The target is a DUF86 domain-containing protein.

Target sequence: MSKKGREITDYLNDILGSINDVKEFVSGMTYDAFAADKKTVNAVIRSLEVLGEATKHVPASFRNRHPNIPWNKMAGMRDVLIHDYMGVDLKTVWKVAQERLPEIKPLVEGVVSEKGNE

Starting nanobody sequence: QVKLEESGGGLVQAGRSLRLSCAASEHFKNLVFMGWFRQAPGKERESVAVIYNIFESISYADSVKGRFTISRDNAKKTLYLQMNSLKPEDTAVYYCAAQLKSDLKTISWGQGTQVTVSS

Structure prediction before any mutation:
Amino acid sequence: MSKKGREITDYLNDILGSINDVKEFVSGMTYDAFAADKKTVNAVIRSLEVLGEATKHVPASFRNRHPNIPWNKMAGMRDVLIHDYMGVDLKTVWKVAQERLPEIKPLVEGVVSEKGNE
Amino acid sequence: QVKLEESGGGLVQAGRSLRLSCAASEHFKNLVFMGWFRQAPGKERESVAVIYNIFESISYADSVKGRFTISRDNAKKTLYLQMNSLKPEDTAVYYCAAQLKSDLKTISWGQGTQVTVSS
């Protein structure tokens, strides 16, 4: 292929976009409101799936150069939150949305602004 | 800037153990992460074991799971790596690294300590 369809920065921006979408989806909600809102729960879960999949496409060499980002936890995030028949651990999803993603966001932003071309 | 000083490296026979130490100038609560990395000749530096503050979690490389244990002493600002069942493939310069929560643009690295595992 003479053209790269997707570059590393595209995957990093997918990660950031997913984080921003989750923030928007849960904005102004309490946990109880979130847990009762099946549509919002599903939207957040889908965004976390996109985040995990995009993370898997970031090359290992690039991940090794940015050890401050918890790449393995991000790539496996869907698996922690979604189980077979048991469904979804909503308290963990909420904690990810409210605490984990905001902590990850500036780390990824720093990488995009400096070294997003590998 | 976090000052990091590794110690505990050396020459060791395969199957034996070593314990690495990393003294830091900052308390772990002020760090994004603190961890151990290694670089073998001709290879890129790779993550070995990392403690992340933001997840309160530990990540190990697949090649060291079950053999290496990362731990910390918060009062002494010291990170440890217990390396058991050492293999010649573990031969590398081992680096300690950390990042301040207040400076997300810079990762601080120690000078490294050589670990050589003889067969």

All structures and outcomes described here are predictions from a structural model, plausible but not checked by experiment.

Trial 1 introduces Y52P, L104F and I107F into the starting design. The binder's Tyr52, in CDR2, hydrogen-bonds to the backbone of target Pro67 and rests on Pro70. In CDR3, Leu104 contacts target Pro106 and Leu107, and Ile107 contacts target Pro67 and Asn68. Predicted binding is greatly reduced, and no reliable bound arrangement emerges. Proline cannot supply tyrosine's hydrogen bond and the phenylalanines may be too bulky, but these effects cannot be separated.

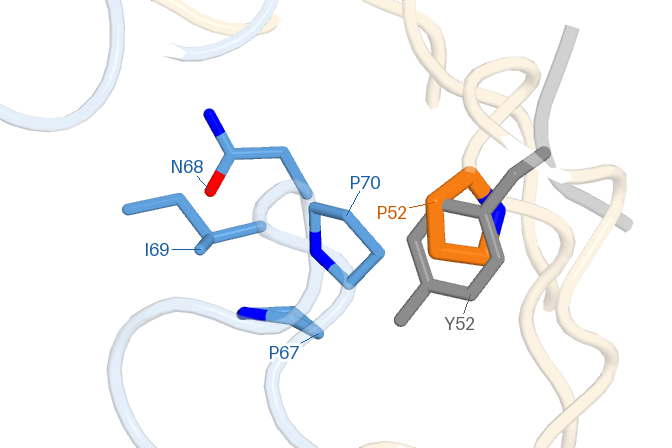
Y52P beside target Pro67, Asn68, Ile69 and Pro70, with the old side chain in gray, the new one in orange and target residues in blue. The close-ups each come from a single predicted structure, whose polar contacts are dashed; the text counts only contacts that most of the models share.

Trial 2 combines F33L, Y52M and I107G. Binder Phe33, in CDR1, lies against target Pro67 and Asn68, as does Ile107, while Tyr52 bonds to the same loop. The variant is a much poorer predicted binder. Its position on the target is uncertain, plausibly because losing two aromatic rings and a whole side chain leaves too little to enclose that loop.

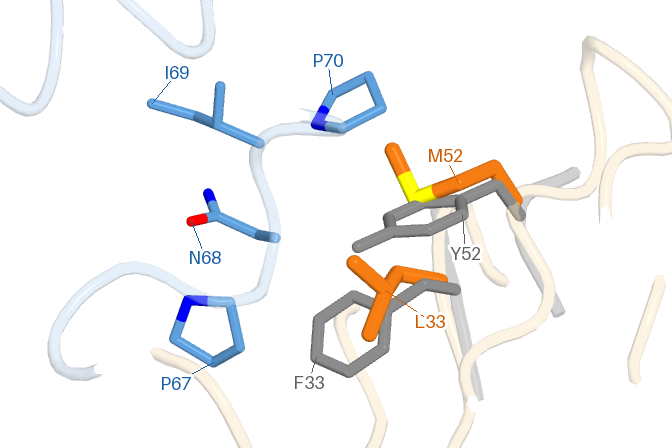
Y52M and F33L overlaid on the earlier design's pose, with target Pro67 to Pro70.

Trial 3 makes I54Q and F55Y in CDR2. Binder Ile54 touches target Glu103 and hydrogen-bonds through its backbone to Arg100, and Phe55 sits among target Pro70, Lys73, Arg100 and Ile104. The pair is computed to be strongly unfavorable, leaving no dependable contacts to inspect. Both mutations add polar groups where nonpolar packing may be preferred.

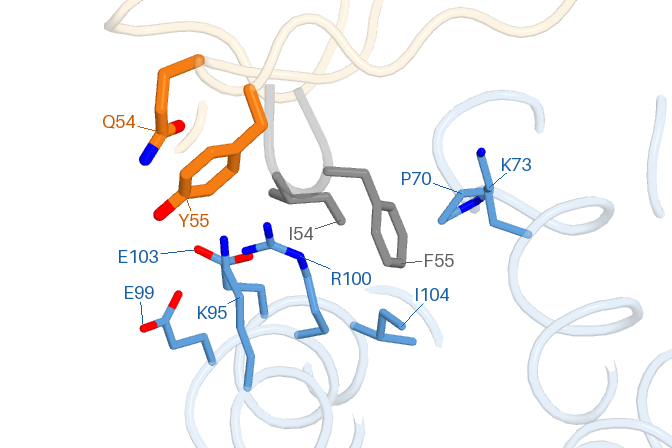
F55Y and I54Q overlaid on the earlier pose, near target Pro70, Lys73, Arg100, Glu103 and Ile104.

Trial 4 tests Y52V, F55L and S59V. It replaces the binder's two CDR2 aromatics that meet target Pro70, along with Ser59, which only grazes target Asn72. Predicted binding is essentially unchanged, and the starting design is retained. Val52 now contacts target Ile69 and Pro70, Leu55 contacts target Lys73 and Arg100 with a backbone hydrogen bond to the former, and Val59 rests on target Asn72. Added packing here and nearby may offset the hydrogen bonds lost to target Pro67, Asn68 and Arg100. Neither aromatic ring is indispensable in this combination.

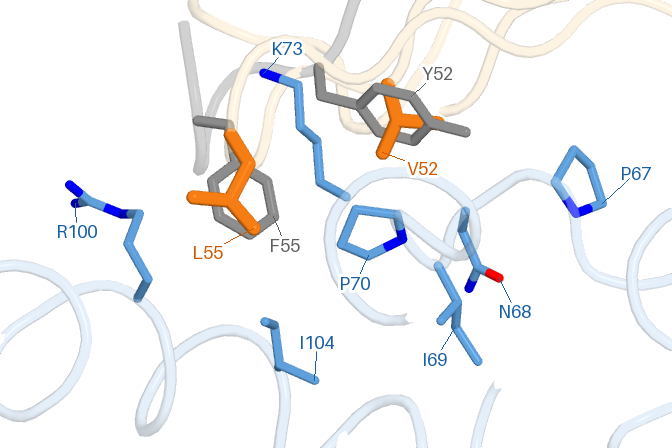
F55L and Y52V with target Pro67 to Pro70, Lys73, Arg100 and Ile104.

In trial 5, F33Y and F55Y add a hydroxyl to each of two binder rings, the first facing target Pro67 and Asn68 and the second the patch around target Ile104. Predicted binding is sharply reduced, and the complex is poorly defined. One or both sites may lack the room or the hydrogen-bond partner that a hydroxyl needs.

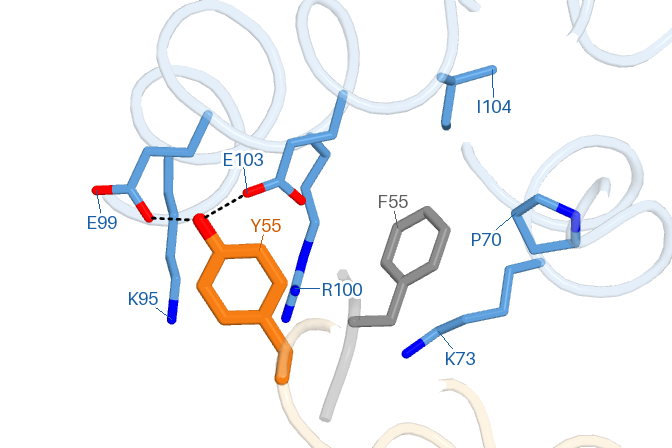
F55Y among target Pro70, Lys73, Arg100, Glu103 and Ile104.

Trial 6 applies Y52N and I54N, at binder residues that lean on target Pro70 and Glu103, respectively. The result is a far poorer predicted binder with no clear docking position. Asparagine is short and polar, so it probably cannot replace the nonpolar surface removed.

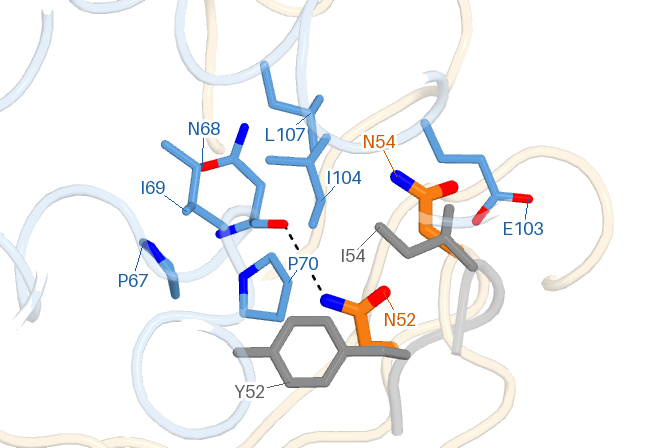
I54N and Y52N with target Pro67 to Pro70, Glu103, Ile104 and Leu107.

Trial 7 pairs F55M with E56V. Binder Phe55 contacts target Pro70, Lys73, Arg100 and Ile104, whereas its neighbor Glu56 has no persistent partner. Predicted binding is improved, and this variant becomes the best design so far. Met55 keeps those contacts, reaches target Met77 and forms a backbone hydrogen bond to Glu103, while Val56 only brushes target Lys73 and Arg100. Binder Tyr52 gains a bond to the backbone of target Ile69 and Ser57 settles against target Lys73, although Ile54 loses its bond to target Arg100. Flexible methionine may fit between the target's helices better than a rigid ring, but the removal of the glutamate could also contribute.

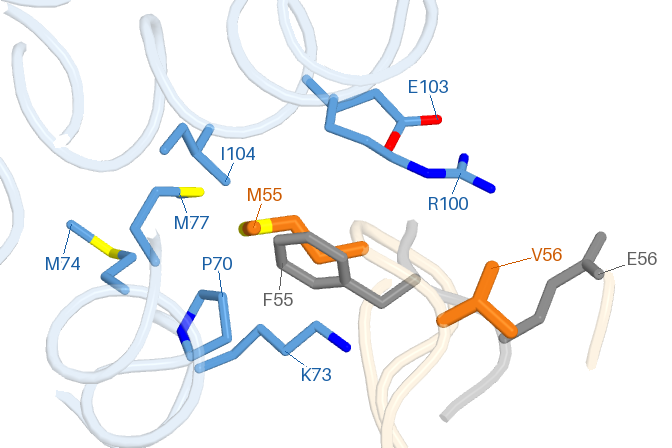
F55M and E56V with target Pro70, Lys73, Met77, Arg100, Glu103 and Ile104.

Trial 8 adds V32F, Y52W and L104I to the design carrying F55M and E56V. Binder Val32, in CDR1, lightly touches target Asn68 and Leu107, Tyr52 bonds to the target backbone at Pro67 and Ile69, and Leu104 covers target Pro106 and Leu107. The set is computed to be highly unfavorable and yields no trustworthy pose. The larger rings may crowd the target loop, and tryptophan lacks tyrosine's hydroxyl.

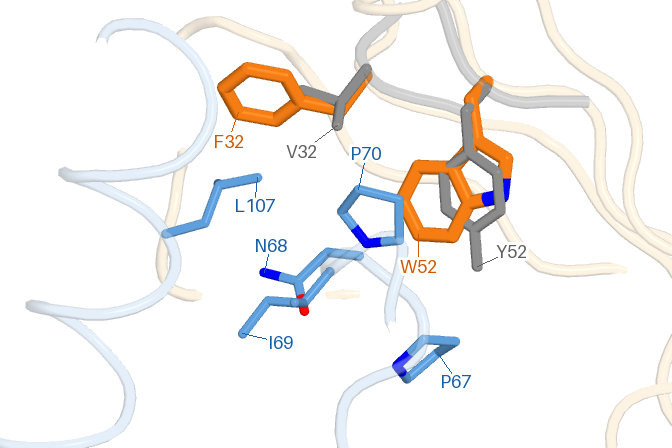
Y52W and V32F near target Pro67 to Pro70 and Leu107.

Trial 9 makes F33L and I54N. Binder Phe33 still meets target Pro67 and Asn68, and Ile54 now lies against target Pro70, Glu103 and Leu107. Predicted binding is much reduced, with the binder's placement unresolved. A polar amide probably suits the largely nonpolar surroundings of position 54 poorly, though the lost ring may matter as well.

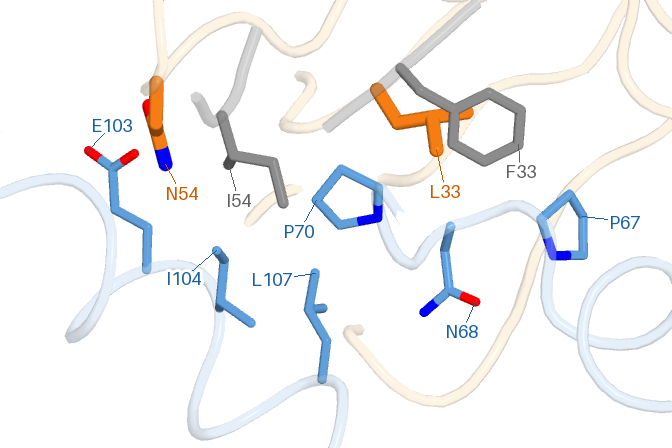
I54N and F33L with target Pro67, Asn68, Pro70, Glu103, Ile104 and Leu107.

Trial 10 couples F33L, opposite target Pro67 and Asn68, with S57R, at the CDR2 serine touching target Lys73. This is a much poorer predicted binder, and its contacts cannot be assigned. Arginine would put a positive charge beside the lysine, which may add to any cost of removing Phe33.

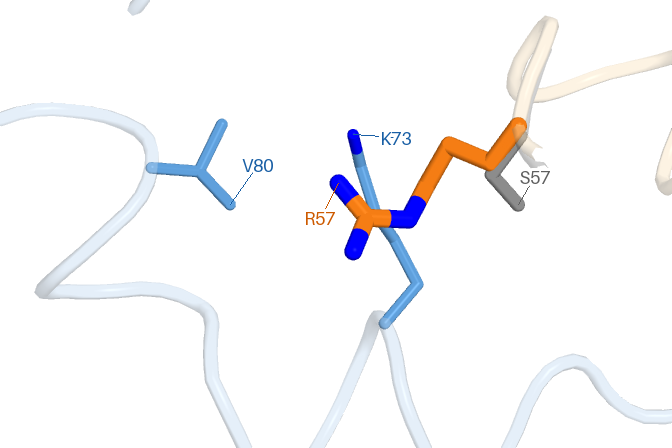
S57R overlaid on the earlier pose, with target Lys73 and Val80.

Trial 11 exchanges aliphatic residues through V32L, I54L and L104V. All three binder positions border target Leu107, Val32 only marginally. The exchanges are computed to be strongly unfavorable, and no convincing complex forms. Since all remain nonpolar, side-chain length and branching appear to matter at one or more of these sites.

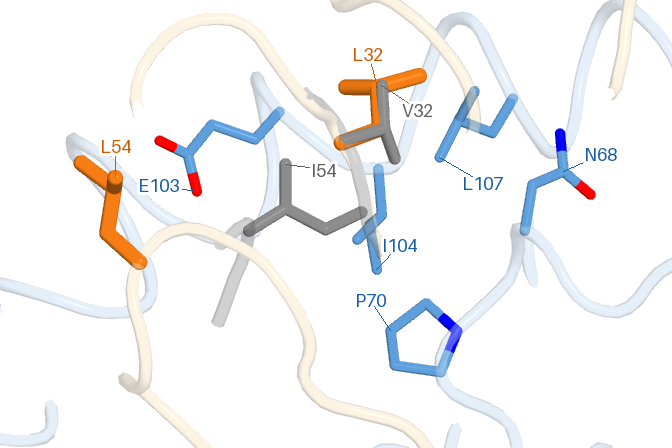
I54L and V32L overlaid on the earlier pose, with target Asn68, Pro70, Glu103, Ile104 and Leu107.

Trial 12 introduces Y52N and S57K, where binder Tyr52 holds the target loop from Pro67 to Pro70 and Ser57 adjoins target Lys73. Predicted binding is greatly reduced. With no reliable structure, the likely explanations are that asparagine cannot span the loop and that the new lysine is repelled by the target's.

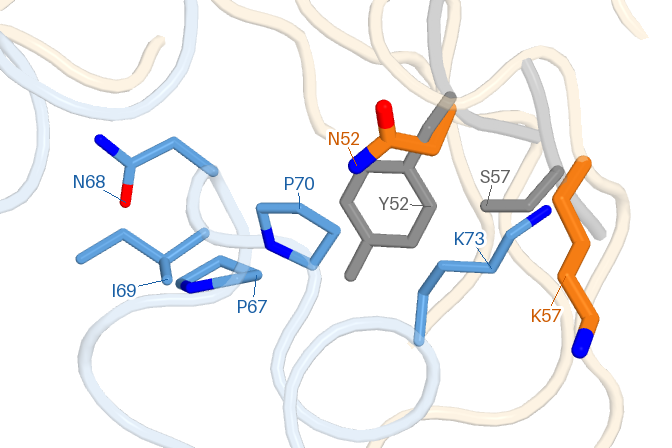
Y52N and S57K beside target Pro67 to Pro70 and Lys73.

Trial 13 tests V32L and L104H. Binder Val32 skims target Asn68 and Leu107, while Leu104 rests on target Pro106 and Leu107. A far poorer predicted binder results, without a settled orientation. Histidine may be too polar for that nonpolar patch, and a longer residue at position 32 may not fit.

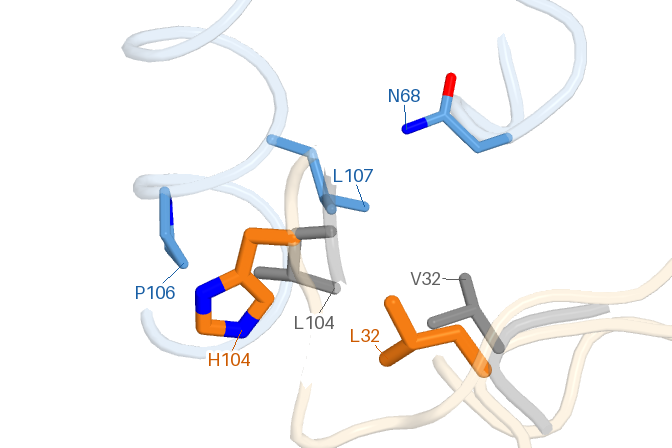
L104H and V32L with target Asn68, Pro106 and Leu107.

In trial 14, M55Q and V56I alter the binder methionine that reaches target Met77 and Ile104 and the valine at the fringe of target Lys73 and Arg100. The pair is computed to be very unfavorable, and the pose is uncertain. Glutamine resembles methionine in length but is polar, suggesting that position 55 needs hydrophobicity as well as reach, although an effect of V56I cannot be excluded.

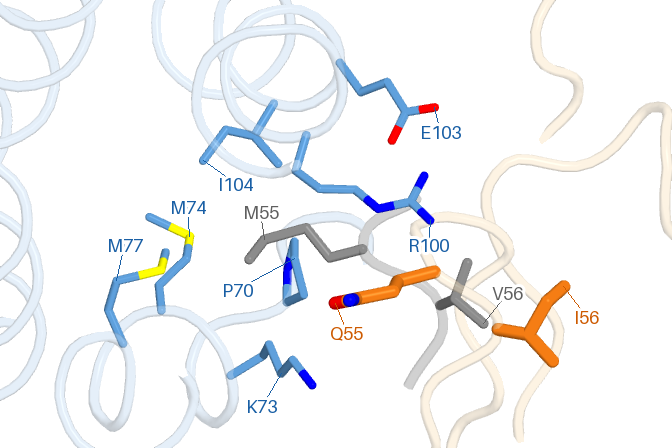
M55Q and V56I overlaid on the earlier pose, with target Pro70, Lys73, Met77, Arg100 and Ile104.

Trial 15 combines F33Q, M55W and Q99T. Binder Phe33 contacts target Pro67 and Asn68, Met55 extends toward target Met77, and Gln99, in CDR3, hydrogen-bonds to target Asn68. Predicted binding is severely reduced, and no well-defined interface remains. Tryptophan may overfill the methionine's site, threonine may be too short to keep the bond, and glutamine lacks the flat nonpolar face of Phe33.

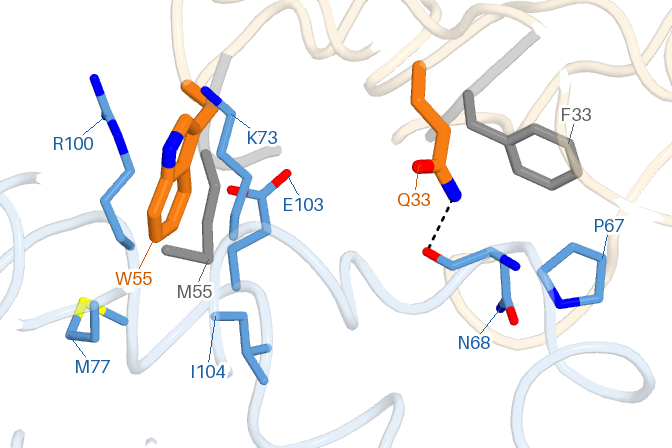
M55W and F33Q with target Pro67, Asn68, Lys73, Met77, Arg100 and Ile104.

Trial 16 makes K29F, N53D and I54V. Neither binder Lys29 in CDR1 nor Asn53 in CDR2 consistently touches the target, while Ile54 contacts target Pro70, Glu103 and Leu107. Predicted binding is greatly improved, and all three mutations join the best design so far. Val54 keeps target Pro70 and Glu103 and trades Leu107 for Ile104. Asp53 only grazes target Glu103, and Phe29 makes no lasting contact, so the contacts do not explain any part these two play. Elsewhere, binder Lys101 in CDR3 gains a salt bridge to target Glu103, and Phe33 loses touch with target Pro67. The salt bridge and a closer fit of the smaller valine could account for the gain, but no mutation is isolated.

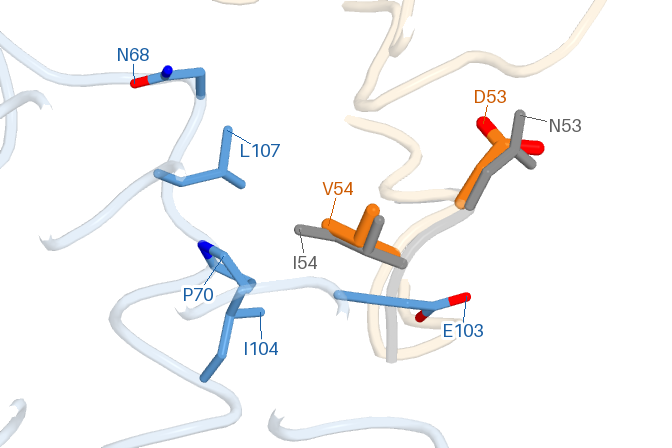
I54V and N53D with target Asn68, Pro70, Glu103, Ile104 and Leu107.

Trial 17 applies F33L and S57L to this new background, in which binder Phe33 contacts target Asn68 and Ser57 contacts target Lys73. The variant is a much poorer predicted binder and cannot be placed with confidence. Leucine is uncharged, so size may be a limit at position 57, although F33L could equally be responsible.

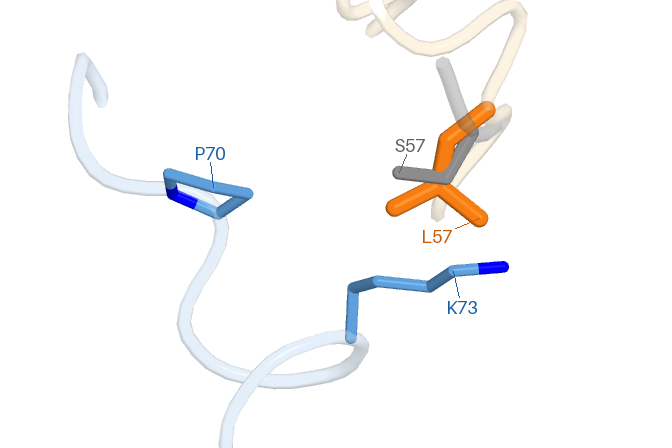
S57L overlaid on the earlier pose, with target Pro70 and Lys73.

Trial 18 introduces F28L, D53G and V56E. Binder Phe28, in CDR1, has no regular target contact, Asp53 lies at the edge of target Glu103, and Val56 now rests on target Arg100. The combination is computed to be strongly unfavorable. None of the new residues engages the target steadily. Binder Lys101 loses its salt bridge, and Tyr52 and Val54 part from target Asn68 and Pro70, respectively, though framework Trp109 gains contact with target Pro67. A more flexible, displaced CDR2 may underlie these scattered losses.

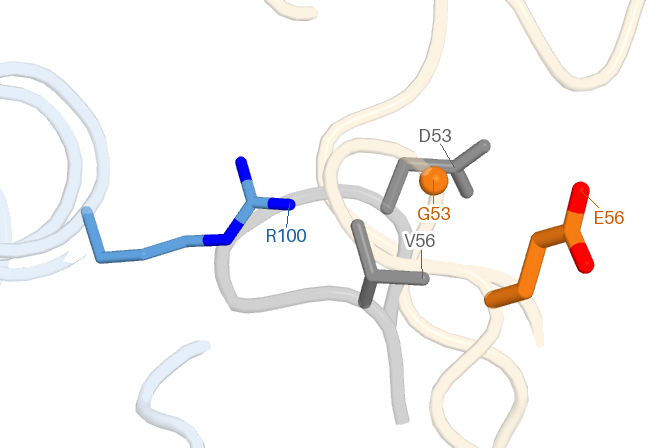
V56E and D53G with target Arg100.

The best design overall is that of trial 16, carrying K29F, N53D, I54V, F55M and E56V. It is a far better predicted binder than the starting design, and its interface is modelled with moderate confidence.

Final sequence: QVKLEESGGGLVQAGRSLRLSCAASEHFFNLVFMGWFRQAPGKERESVAVIYDVMVSISYADSVKGRFTISRDNAKKTLYLQMNSLKPEDTAVYYCAAQLKSDLKTISWGQGTQVTVSS

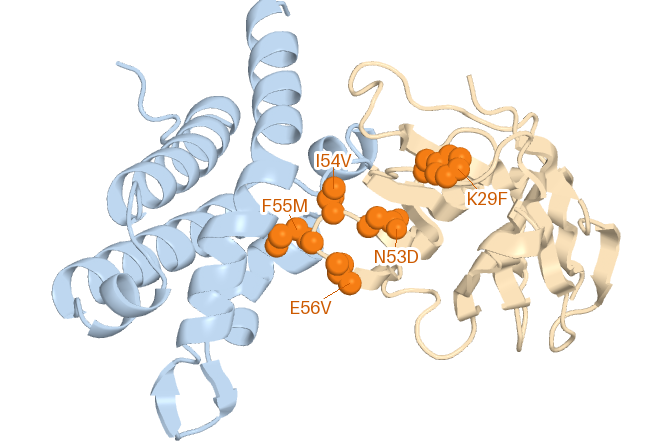
The whole final complex, with the target in pale blue, the binder in pale orange and side chains that differ from the start as orange spheres.

The predictions favor a binder that holds the target's Pro67 to Pro70 loop and packs against the neighboring helices, chiefly through CDR2. Tyrosine at binder position 52 both covers the loop and bonds to its backbone, although valine is tolerated in one combination. Position 54 suits a compact, beta-branched nonpolar residue, with valine in the best design. Position 55 suits a flexible hydrophobic one such as methionine, set among target Pro70, Lys73, Arg100 and Ile104. Alongside them, binder Val56 rests on target Arg100, and the small Ser57 and Ser59 meet target Lys73 and Asn72.

Outside CDR2, the favored design keeps binder Phe33 and the hydrogen-bonding Gln99 at target Asn68, framework Phe37 and CDR3 Ile107 at target Pro67, and the aliphatic Val32 and Leu104 at target Leu107. Binder Lys101 supplies a positive charge opposite target Glu103.

The predictions disfavor variants with polar groups at binder positions 54 or 55, larger residues at 32 or 57, or replacements of Phe33, Leu104 or Ile107, even conservative ones. Because every trial changes several residues at once, these preferences are inferred from combinations and remain tentative for any single position.